Side-chain changes in an antibody Fv designed against Rv1813c

The site on Rv1813c, an uncharacterized protein of Mycobacterium tuberculosis, posed a problem of polar recognition. Its helix and adjoining loop offered little hydrophobic surface and several charged groups, which are costly to remove from water unless a binder supplies suitable partners.

Target sequence: HLANGSMSEVMMSEIAGLPIPPIIHYGAIAYAPSGASGKAWHQRTPARAEQVALEKCGDKTCKVVSRFTRCGAVAYNGSKYQGGTGLTRRAAEDDAVNRLEGGRIVNWACN

Starting design: VH: QVQLVQSGAEVKKPGASVKVSCKAFGYTFTDSVVHWVRQAPGQGLEWVGWILAEYGITKYAQKFQGRVTMTRDTSISTAYMELSRLRSDDTAVYYCAREDLTTGKHGMDVWGQGTMVTVSS VL: DIQMTQSPSSVSASVGDRVTIACRASQDISNKLNWYQQRPGKAPQLLIYAASSLQSGVPSRFSGSGSGTDFTLTINSLQPEDFATYYCQQGYSSPETFGGGTKLEIK

Folding the sequences together gives this model.
Amino acid sequence: HLANGSMSEVMMSEIAGLPIPPIIHYGAIAYAPSGASGKAWHQRTPARAEQVALEKCGDKTCKVVSRFTRCGAVAYNGSKYQGGTGLTRRAAEDDAVNRLEGGRIVNWACN
Amino acid sequence: QVQLVQSGAEVKKPGASVKVSCKAFGYTFTDSVVHWVRQAPGQGLEWVGWILAEYGITKYAQKFQGRVTMTRDTSISTAYMELSRLRSDDTAVYYCAREDLTTGKHGMDVWGQGTMVTVSS
Amino acid sequence: DIQMTQSPSSVSASVGDRVTIACRASQDISNKLNWYQQRPGKAPQLLIYAASSLQSGVPSRFSGSGSGTDFTLTINSLQPEDFATYYCQQGYSSPETFGGGTKLEIK
């Protein structure tokens, strides 16, 4: 599975110095207590990202646990799923683990 | 006071479609899952699918995939089930039932009165 | 898909009897098992959720037990109004399947 690890279009336009209007992409990751999951990236709105993540999760108990414009991650400690965000995969993963006492990374995505 | 009220009985020919409505009263519609369950005459209960009232996200039993569409209109607290390409073995009472997502009490705790759909030539 | 096997398919009993109905899931569903009563001509009604929790308004003569794959509904001291068909249903994963039903006939 390829998890969007490259720089965003906004980041690339800033590096290249081109006067490109900002294109903000949205992502989300959803989990259910059962372990069912879904994720979305490269969506035009936060609402669409959440909807796609929940559709892919497919369980009636799914909830969005990470909402992000750059990178998102999810940590799990055996009872709770905790989301994190950051400018990079590592930053998002660190954020998720820091918010969750104990646990390991179970998912991530970047725009 | 909490109730689900369904549209009236339908008689259809094979190949037609039917759309059943289910209007919710007395609770916050968007907090719930609406299930659809059918029962052929003399038979048991068969789960058709659910729709998440808030988001409109659906899940269907495999045998109905491609023939059933579940929708809702949150402005009037109403869920819908449309079944297409009807055949005689679709003759059944169709129930809607809610499951409340905001409590620890799972299960279909409120049921509509049922809608008889008869498919005959 | 998770199959729900319910037994017996029918039972005939007298008022005052204790009746036990079994439901077996084809895989572990934790405690995500619900029981419904359906009287003739009526919509089903939730009796028990989470395997053993009584729904509000349900008489205490009804009880549920079990976890994992094996579940039981018990009616202590059967009453005339208990004539109905009983269904188990798993809410663990979609499709959220029902057992085949147990028709309870009162003599």

All structures and effects on binding were computed, not measured, each outcome reflecting a model's assessment of a predicted interface. The prefixes H: and L: mark the binder's heavy and light chains, target residues carry no prefix, and numbering is sequential along each chain.

In the starting model, the second heavy-chain hypervariable loop (CDR-H2) spanned the site. H:Tyr55 lay against Leu54 of the helix, and H:Ile57 against Gln51, Leu54 and Glu55. H:Trp50 covered loop residues Gly58, Asp59 and Lys60. That lysine also touched H:Leu52 and formed salt bridges with H:Glu99 and L:Glu96. This design was the current lead at the outset.

Round 1. Glutamate in place of H:His35, glutamine in place of H:Trp50 and glutamate in place of L:Gly91 were together predicted to be severely damaging. The tryptophan had covered the target loop, while the other two residues had only grazed Lys60. The variant could not be placed reliably on the target. Loss of the aromatic surface or crowding of negative charges may have been responsible, and the changes were discarded.

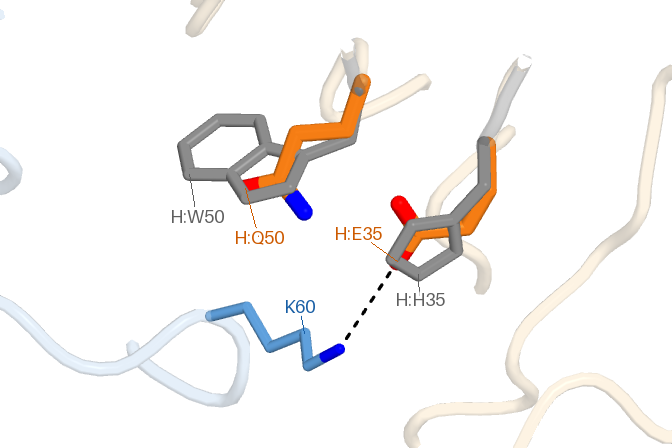
Glutamine in place of H:Trp50 and glutamate in place of H:His35 are shown with Lys60, the old binder overlaid on the new pose, with old side chains gray, new ones orange and target residues blue. Dashes in these pictures mark polar contacts in a single prediction; a bond that most other predictions lack is treated as absent in the text.

Round 2. Asparagine in place of L:Ser94 was predicted to be helpful. The serine, in CDR-L3, had made no consistent contact, whereas the asparagine formed a hydrogen bond to the backbone of Gly58. Its longer side chain probably reached a main-chain group left accessible by the glycine. This variant became the current lead.

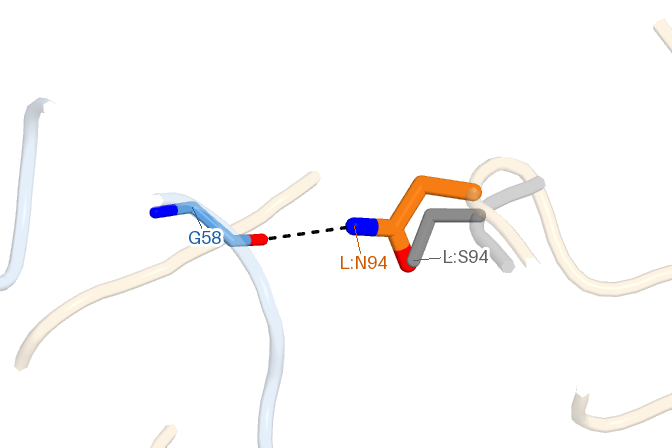
Asparagine in place of L:Ser94 is shown with Gly58.

Round 3. Glutamine in place of L:Glu96 was predicted to be very harmful. The CDR-L3 glutamate had paired with Lys60, and without it no dependable binding arrangement emerged. Because glutamine preserves the size of glutamate but lacks its charge, the result suggested that the salt bridge itself mattered. The glutamate was retained.

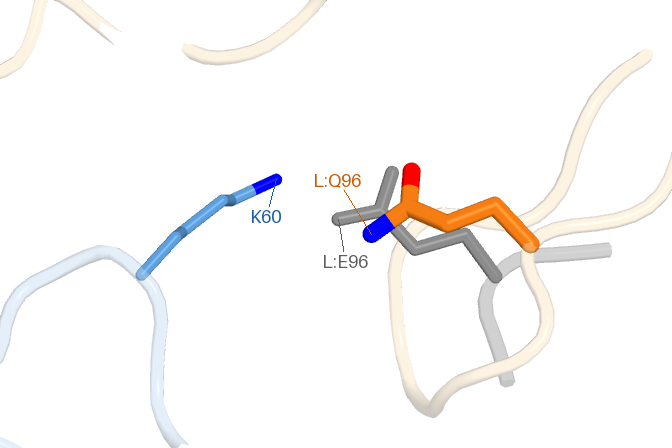
Glutamine in place of L:Glu96 is shown with Lys60.

Round 4. A combination of glutamine in place of H:Tyr55, methionine in place of H:Lys59 and threonine in place of H:Glu99 was predicted to be harmful. The first two positions kept their respective contacts with Leu54 and Gly58, but the threonine, in CDR-H3, scarcely reached Lys60 and could form no salt bridge. H:Ile57 also lost Gln51. New contacts of H:His35 with Lys60 and H:His106 with Thr61 apparently did not compensate. The missing charge was a plausible cause, though not isolated here, and the current lead stood.

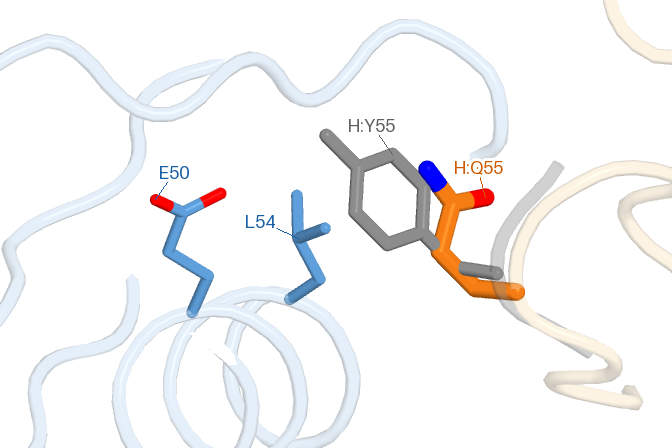
Glutamine in place of H:Tyr55 is shown with Glu50 and Leu54.

Round 5. Methionine in place of H:Tyr55 was predicted to be damaging and was not kept. Both side chains rested against Leu54, so the contacts did not explain the difference. A rigid ring with a hydroxyl may suit this partly polar helix face better than a flexible thioether.

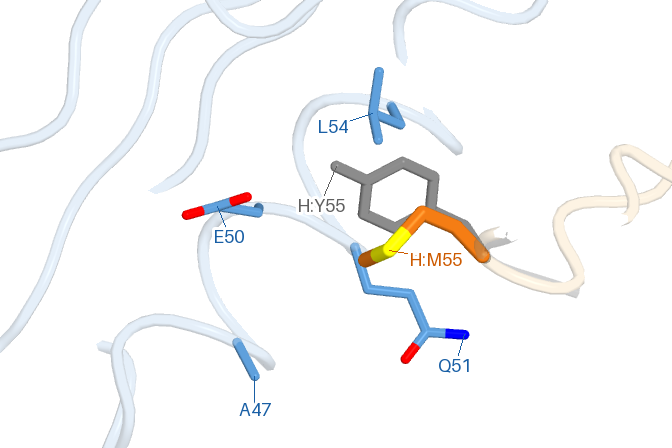
Methionine in place of H:Tyr55 is shown with Ala47, Glu50, Gln51 and Leu54.

Round 6. Isoleucine in place of both H:Val34 and H:Ala53, with glutamine in place of H:His106, was predicted to be harmful. The first two positions, in CDR-H1 and CDR-H2, had no persistent target contact before or after. The glutamine gave up the histidine's marginal contact with Thr61, and H:Leu52 no longer lay against Lys60. The bulkier residues might have disturbed the binder's loops, but no single change could be blamed, and all were dropped.

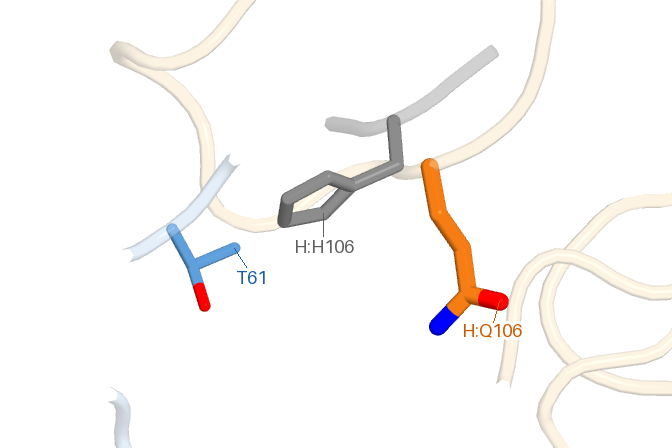
Glutamine in place of H:His106 is shown with Thr61.

Round 7. Glutamine in place of H:Glu99 was predicted to be highly damaging. The glutamate had lain alongside Lys60 and paired with its charge, whereas the amide variant yielded no credible complex and was rejected. Taken with round 3, this implied that Lys60 was best held by two carboxylates, one from each chain.

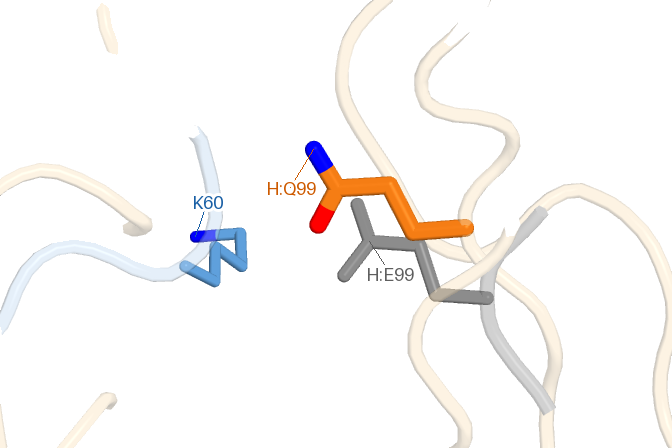
Glutamine in place of H:Glu99 is shown with Lys60.

Round 8. Arginine in place of H:Leu52, serine in place of L:Asn94 and valine in place of L:Pro95 were jointly predicted to be slightly harmful. The arginine kept the leucine's contact with Lys60 and added hydrogen bonds to the backbone of Lys60 and Cys62. The serine forfeited the bond to Gly58, and neither proline nor valine engaged the target. The binder also shifted: H:Glu54 paired with Lys63, and H:Tyr55 reached Lys63 and the Val64 backbone, while H:Trp50 lost Asp59 and Lys60 and H:Ile57 lost Glu55. The losses seemingly just outweighed the gains, leaving the current lead unchanged.

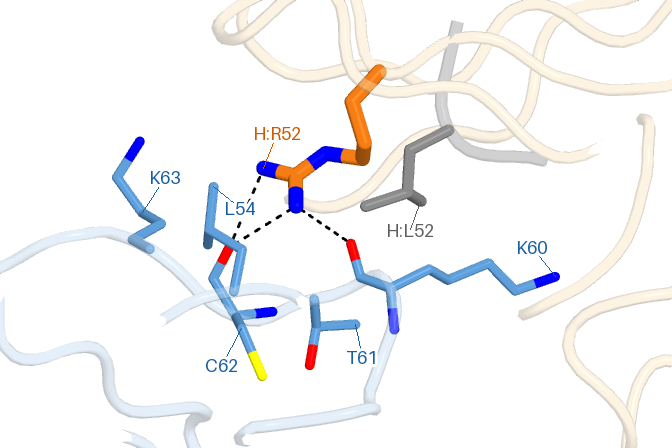
Arginine in place of H:Leu52 is shown with Leu54, Lys60, Thr61, Cys62 and Lys63.

Round 9. Aspartate in place of L:Glu96 was predicted to be harmful. The salt bridge to Lys60 survived, and H:Tyr55 even gained contacts with Glu50 and Gln51, so the contacts gave no clear reason. Being one methylene shorter, aspartate may have met the lysine with poorer geometry. Glutamate stayed.

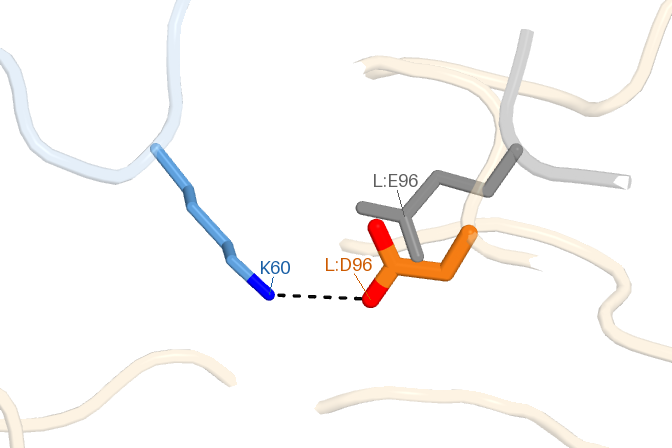
Aspartate in place of L:Glu96 is shown with Lys60.

Round 10. With tryptophan in place of both H:Ile57 and H:Glu99, the effect was predicted to be severely harmful. The isoleucine had fitted against the helix and the glutamate had paired with Lys60, but the variant had no trustworthy placement and was set aside. Given round 7, losing the charge could have sufficed, so the effect of extra bulk at H:57 remained unknown.

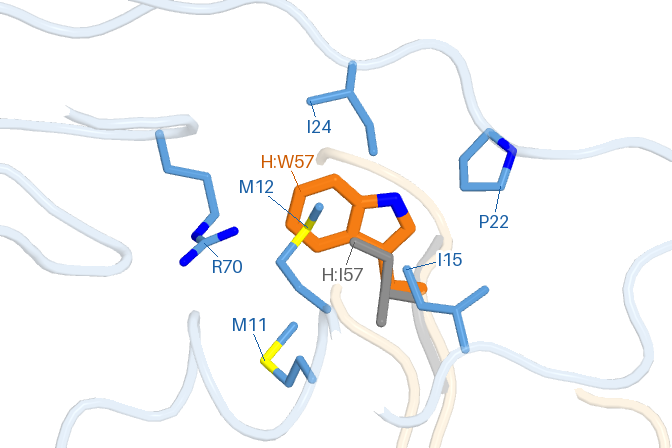
Tryptophan in place of H:Ile57 is shown with Met11, Met12, Ile15, Pro22, Ile24 and Arg70, the old binder overlaid on the new pose.

Round 11. Phenylalanine in place of H:Tyr55, histidine in place of H:Ile57 and lysine in place of L:Gly91 were predicted to be very damaging as a set. The original heavy-chain residues had contacted the helix, and the glycine had lain at the fringe of Lys60. The new complex was too uncertain to interpret. An added lysine could have repelled Lys60 or competed for its acidic partners, although poorer helix packing was also possible. None of the changes was kept.

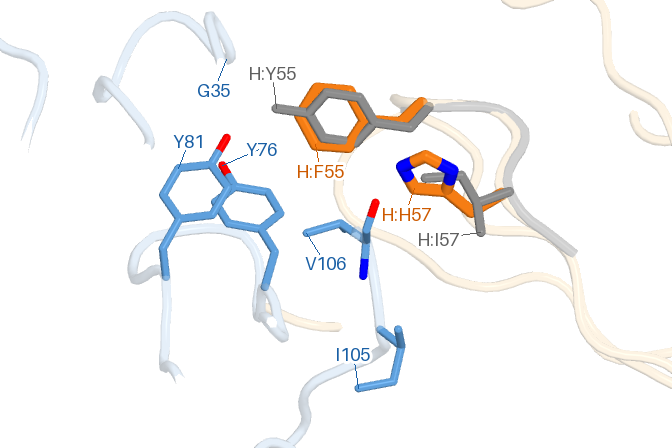
Phenylalanine in place of H:Tyr55 and histidine in place of H:Ile57 are shown with Gly35, Tyr76, Tyr81, Ile105 and Val106, the old binder overlaid on the new pose.

Round 12. Leucine in place of H:Gly104, paired with serine in place of L:Gly91, was predicted to be damaging. Neither residue at H:104 held a target contact, and both residues at L:91 merely brushed Lys60, leaving the result unexplained by contacts. Glycine permits backbone shapes that other residues disfavor, so one of the loops may have been strained. Both glycines remained.

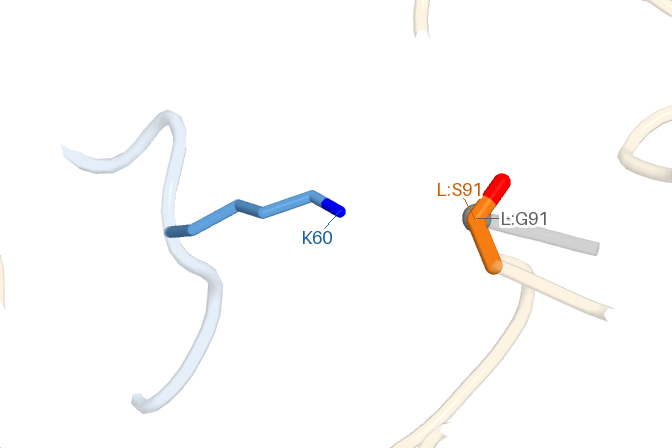
Serine in place of L:Gly91 is shown with Lys60.

Round 13. Lysine in place of H:Leu52, aspartate in place of H:Glu99 and glycine in place of H:His106 were together predicted to be advantageous. The lysine still lay against Lys60 and donated hydrogen bonds to the backbone of Lys60 and Cys62, which a leucine side chain cannot do. The aspartate preserved the salt bridge, and the glycine grazed Lys60 where the histidine had grazed Thr61. H:Tyr55 spread onto Ala47, Glu50 and Gln51, while H:Ile57 lost Gln51 and L:Asn94 lost its bond to Gly58. The new hydrogen bonds may have contributed, but arginine had made them in round 8 without a net gain, so the benefit belonged to the combination. All three changes entered the current lead.

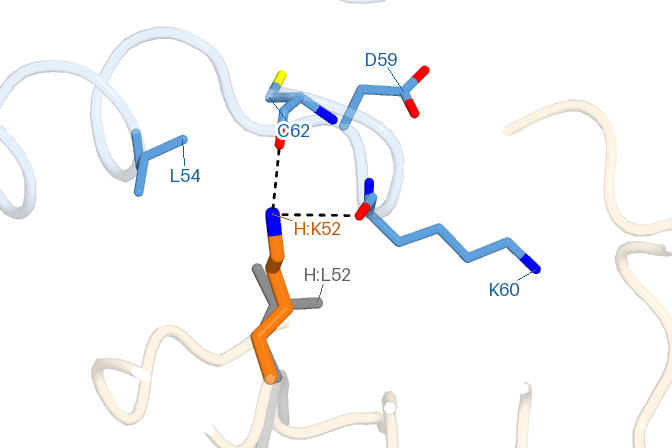
Lysine in place of H:Leu52 is shown with Leu54, Asp59, Lys60 and Cys62.

Round 14. Leucine in place of H:Ala53 and glycine in place of L:Ser30 were predicted to be slightly helpful as a pair. Neither position, in CDR-H2 and CDR-L1 respectively, engaged the target before or after. L:Glu96 gained packing against Lys60, while H:Lys52 lost its own packing there but kept its hydrogen bonds. The small benefit was presumably indirect, and both changes were carried forward.

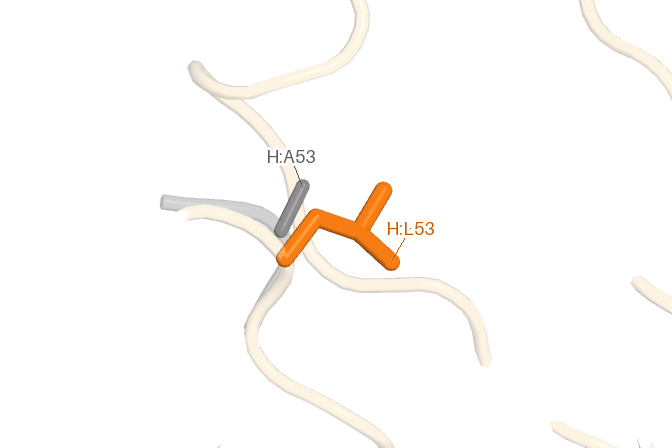
Leucine in place of H:Ala53 is shown, with no target residue near enough to be drawn.

Round 15. Serine in place of L:Gly91, now alone, was predicted to be harmless, with no appreciable gain. Contact with Lys60 at this position stayed marginal, although the H:Gly106 backbone gained a hydrogen bond to Lys60 and L:Asn94 recovered its bond to Gly58. The result pointed to leucine at H:104 as the likelier liability in round 12, albeit in a different background. The current lead was unchanged.

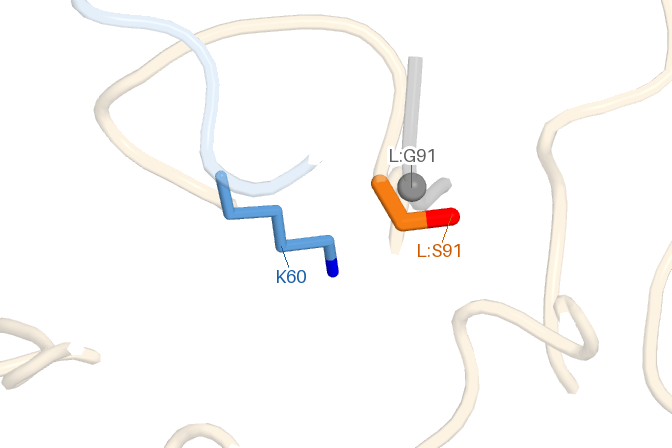
Serine in place of L:Gly91 is shown with Lys60.

Round 16. Glutamate in place of H:Asp99 was predicted to be tolerated, leaving the design about level with the current lead. Both acids lay against Lys60 and formed the salt bridge. H:Lys52 regained packing with Lys60 and L:Asn94 its bond to Gly58, while H:Tyr55 lost Ala47. Charge thus appeared to matter more than length here, and the shorter acid was unlikely to explain round 13. Aspartate was retained.

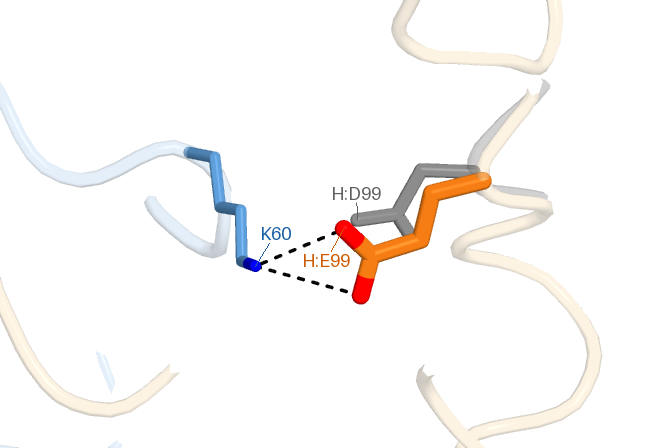
Glutamate in place of H:Asp99 is shown with Lys60.

The best design overall came from round 14 and differed from the start by H:Lys52, H:Leu53, H:Asp99, H:Gly106, L:Gly30 and L:Asn94. Together these changes were predicted to be highly advantageous, although confidence in the modelled interface was only moderate.

Final design: VH: QVQLVQSGAEVKKPGASVKVSCKAFGYTFTDSVVHWVRQAPGQGLEWVGWIKLEYGITKYAQKFQGRVTMTRDTSISTAYMELSRLRSDDTAVYYCARDDLTTGKGGMDVWGQGTMVTVSS VL: DIQMTQSPSSVSASVGDRVTIACRASQDIGNKLNWYQQRPGKAPQLLIYAASSLQSGVPSRFSGSGSGTDFTLTINSLQPEDFATYYCQQGYSNPETFGGGTKLEIK

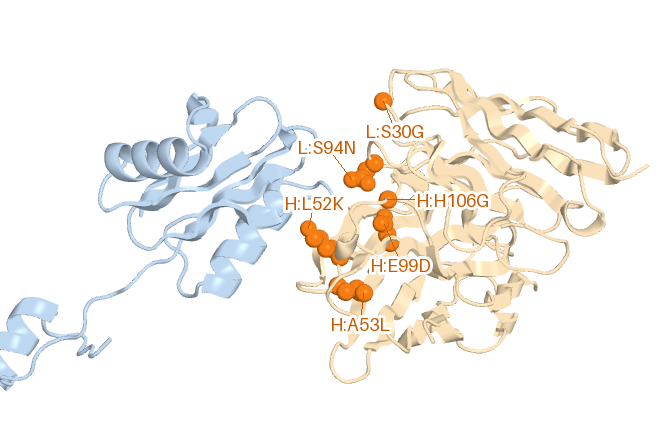
The whole final complex is shown with the target pale blue, the binder pale orange and the side chains that differ from the start as orange spheres.

Above all, the predictions favored a binder that held Lys60 between two acids, with glutamate preferred at L:96 and either aspartate or glutamate at H:99. Around this pair they favored tyrosine at H:55 against the helix and asparagine at L:94 near Gly58, although the latter's hydrogen bond came and went. Support for tryptophan at H:50 over the target loop, isoleucine at H:57 on the helix and lysine at H:52 as a donor to the target backbone came only from combined changes.

The predictions argued most clearly against neutralizing either acid, and also against shortening L:Glu96 or exchanging H:Tyr55 for a flexible side chain. Charged residues at L:91 and bulk at H:104 were suspect but never isolated. Extra hydrogen bonds did not by themselves ensure better predicted binding, and every design that improved kept both salt bridges to Lys60 and the packing of CDR-H2 across the helix and loop.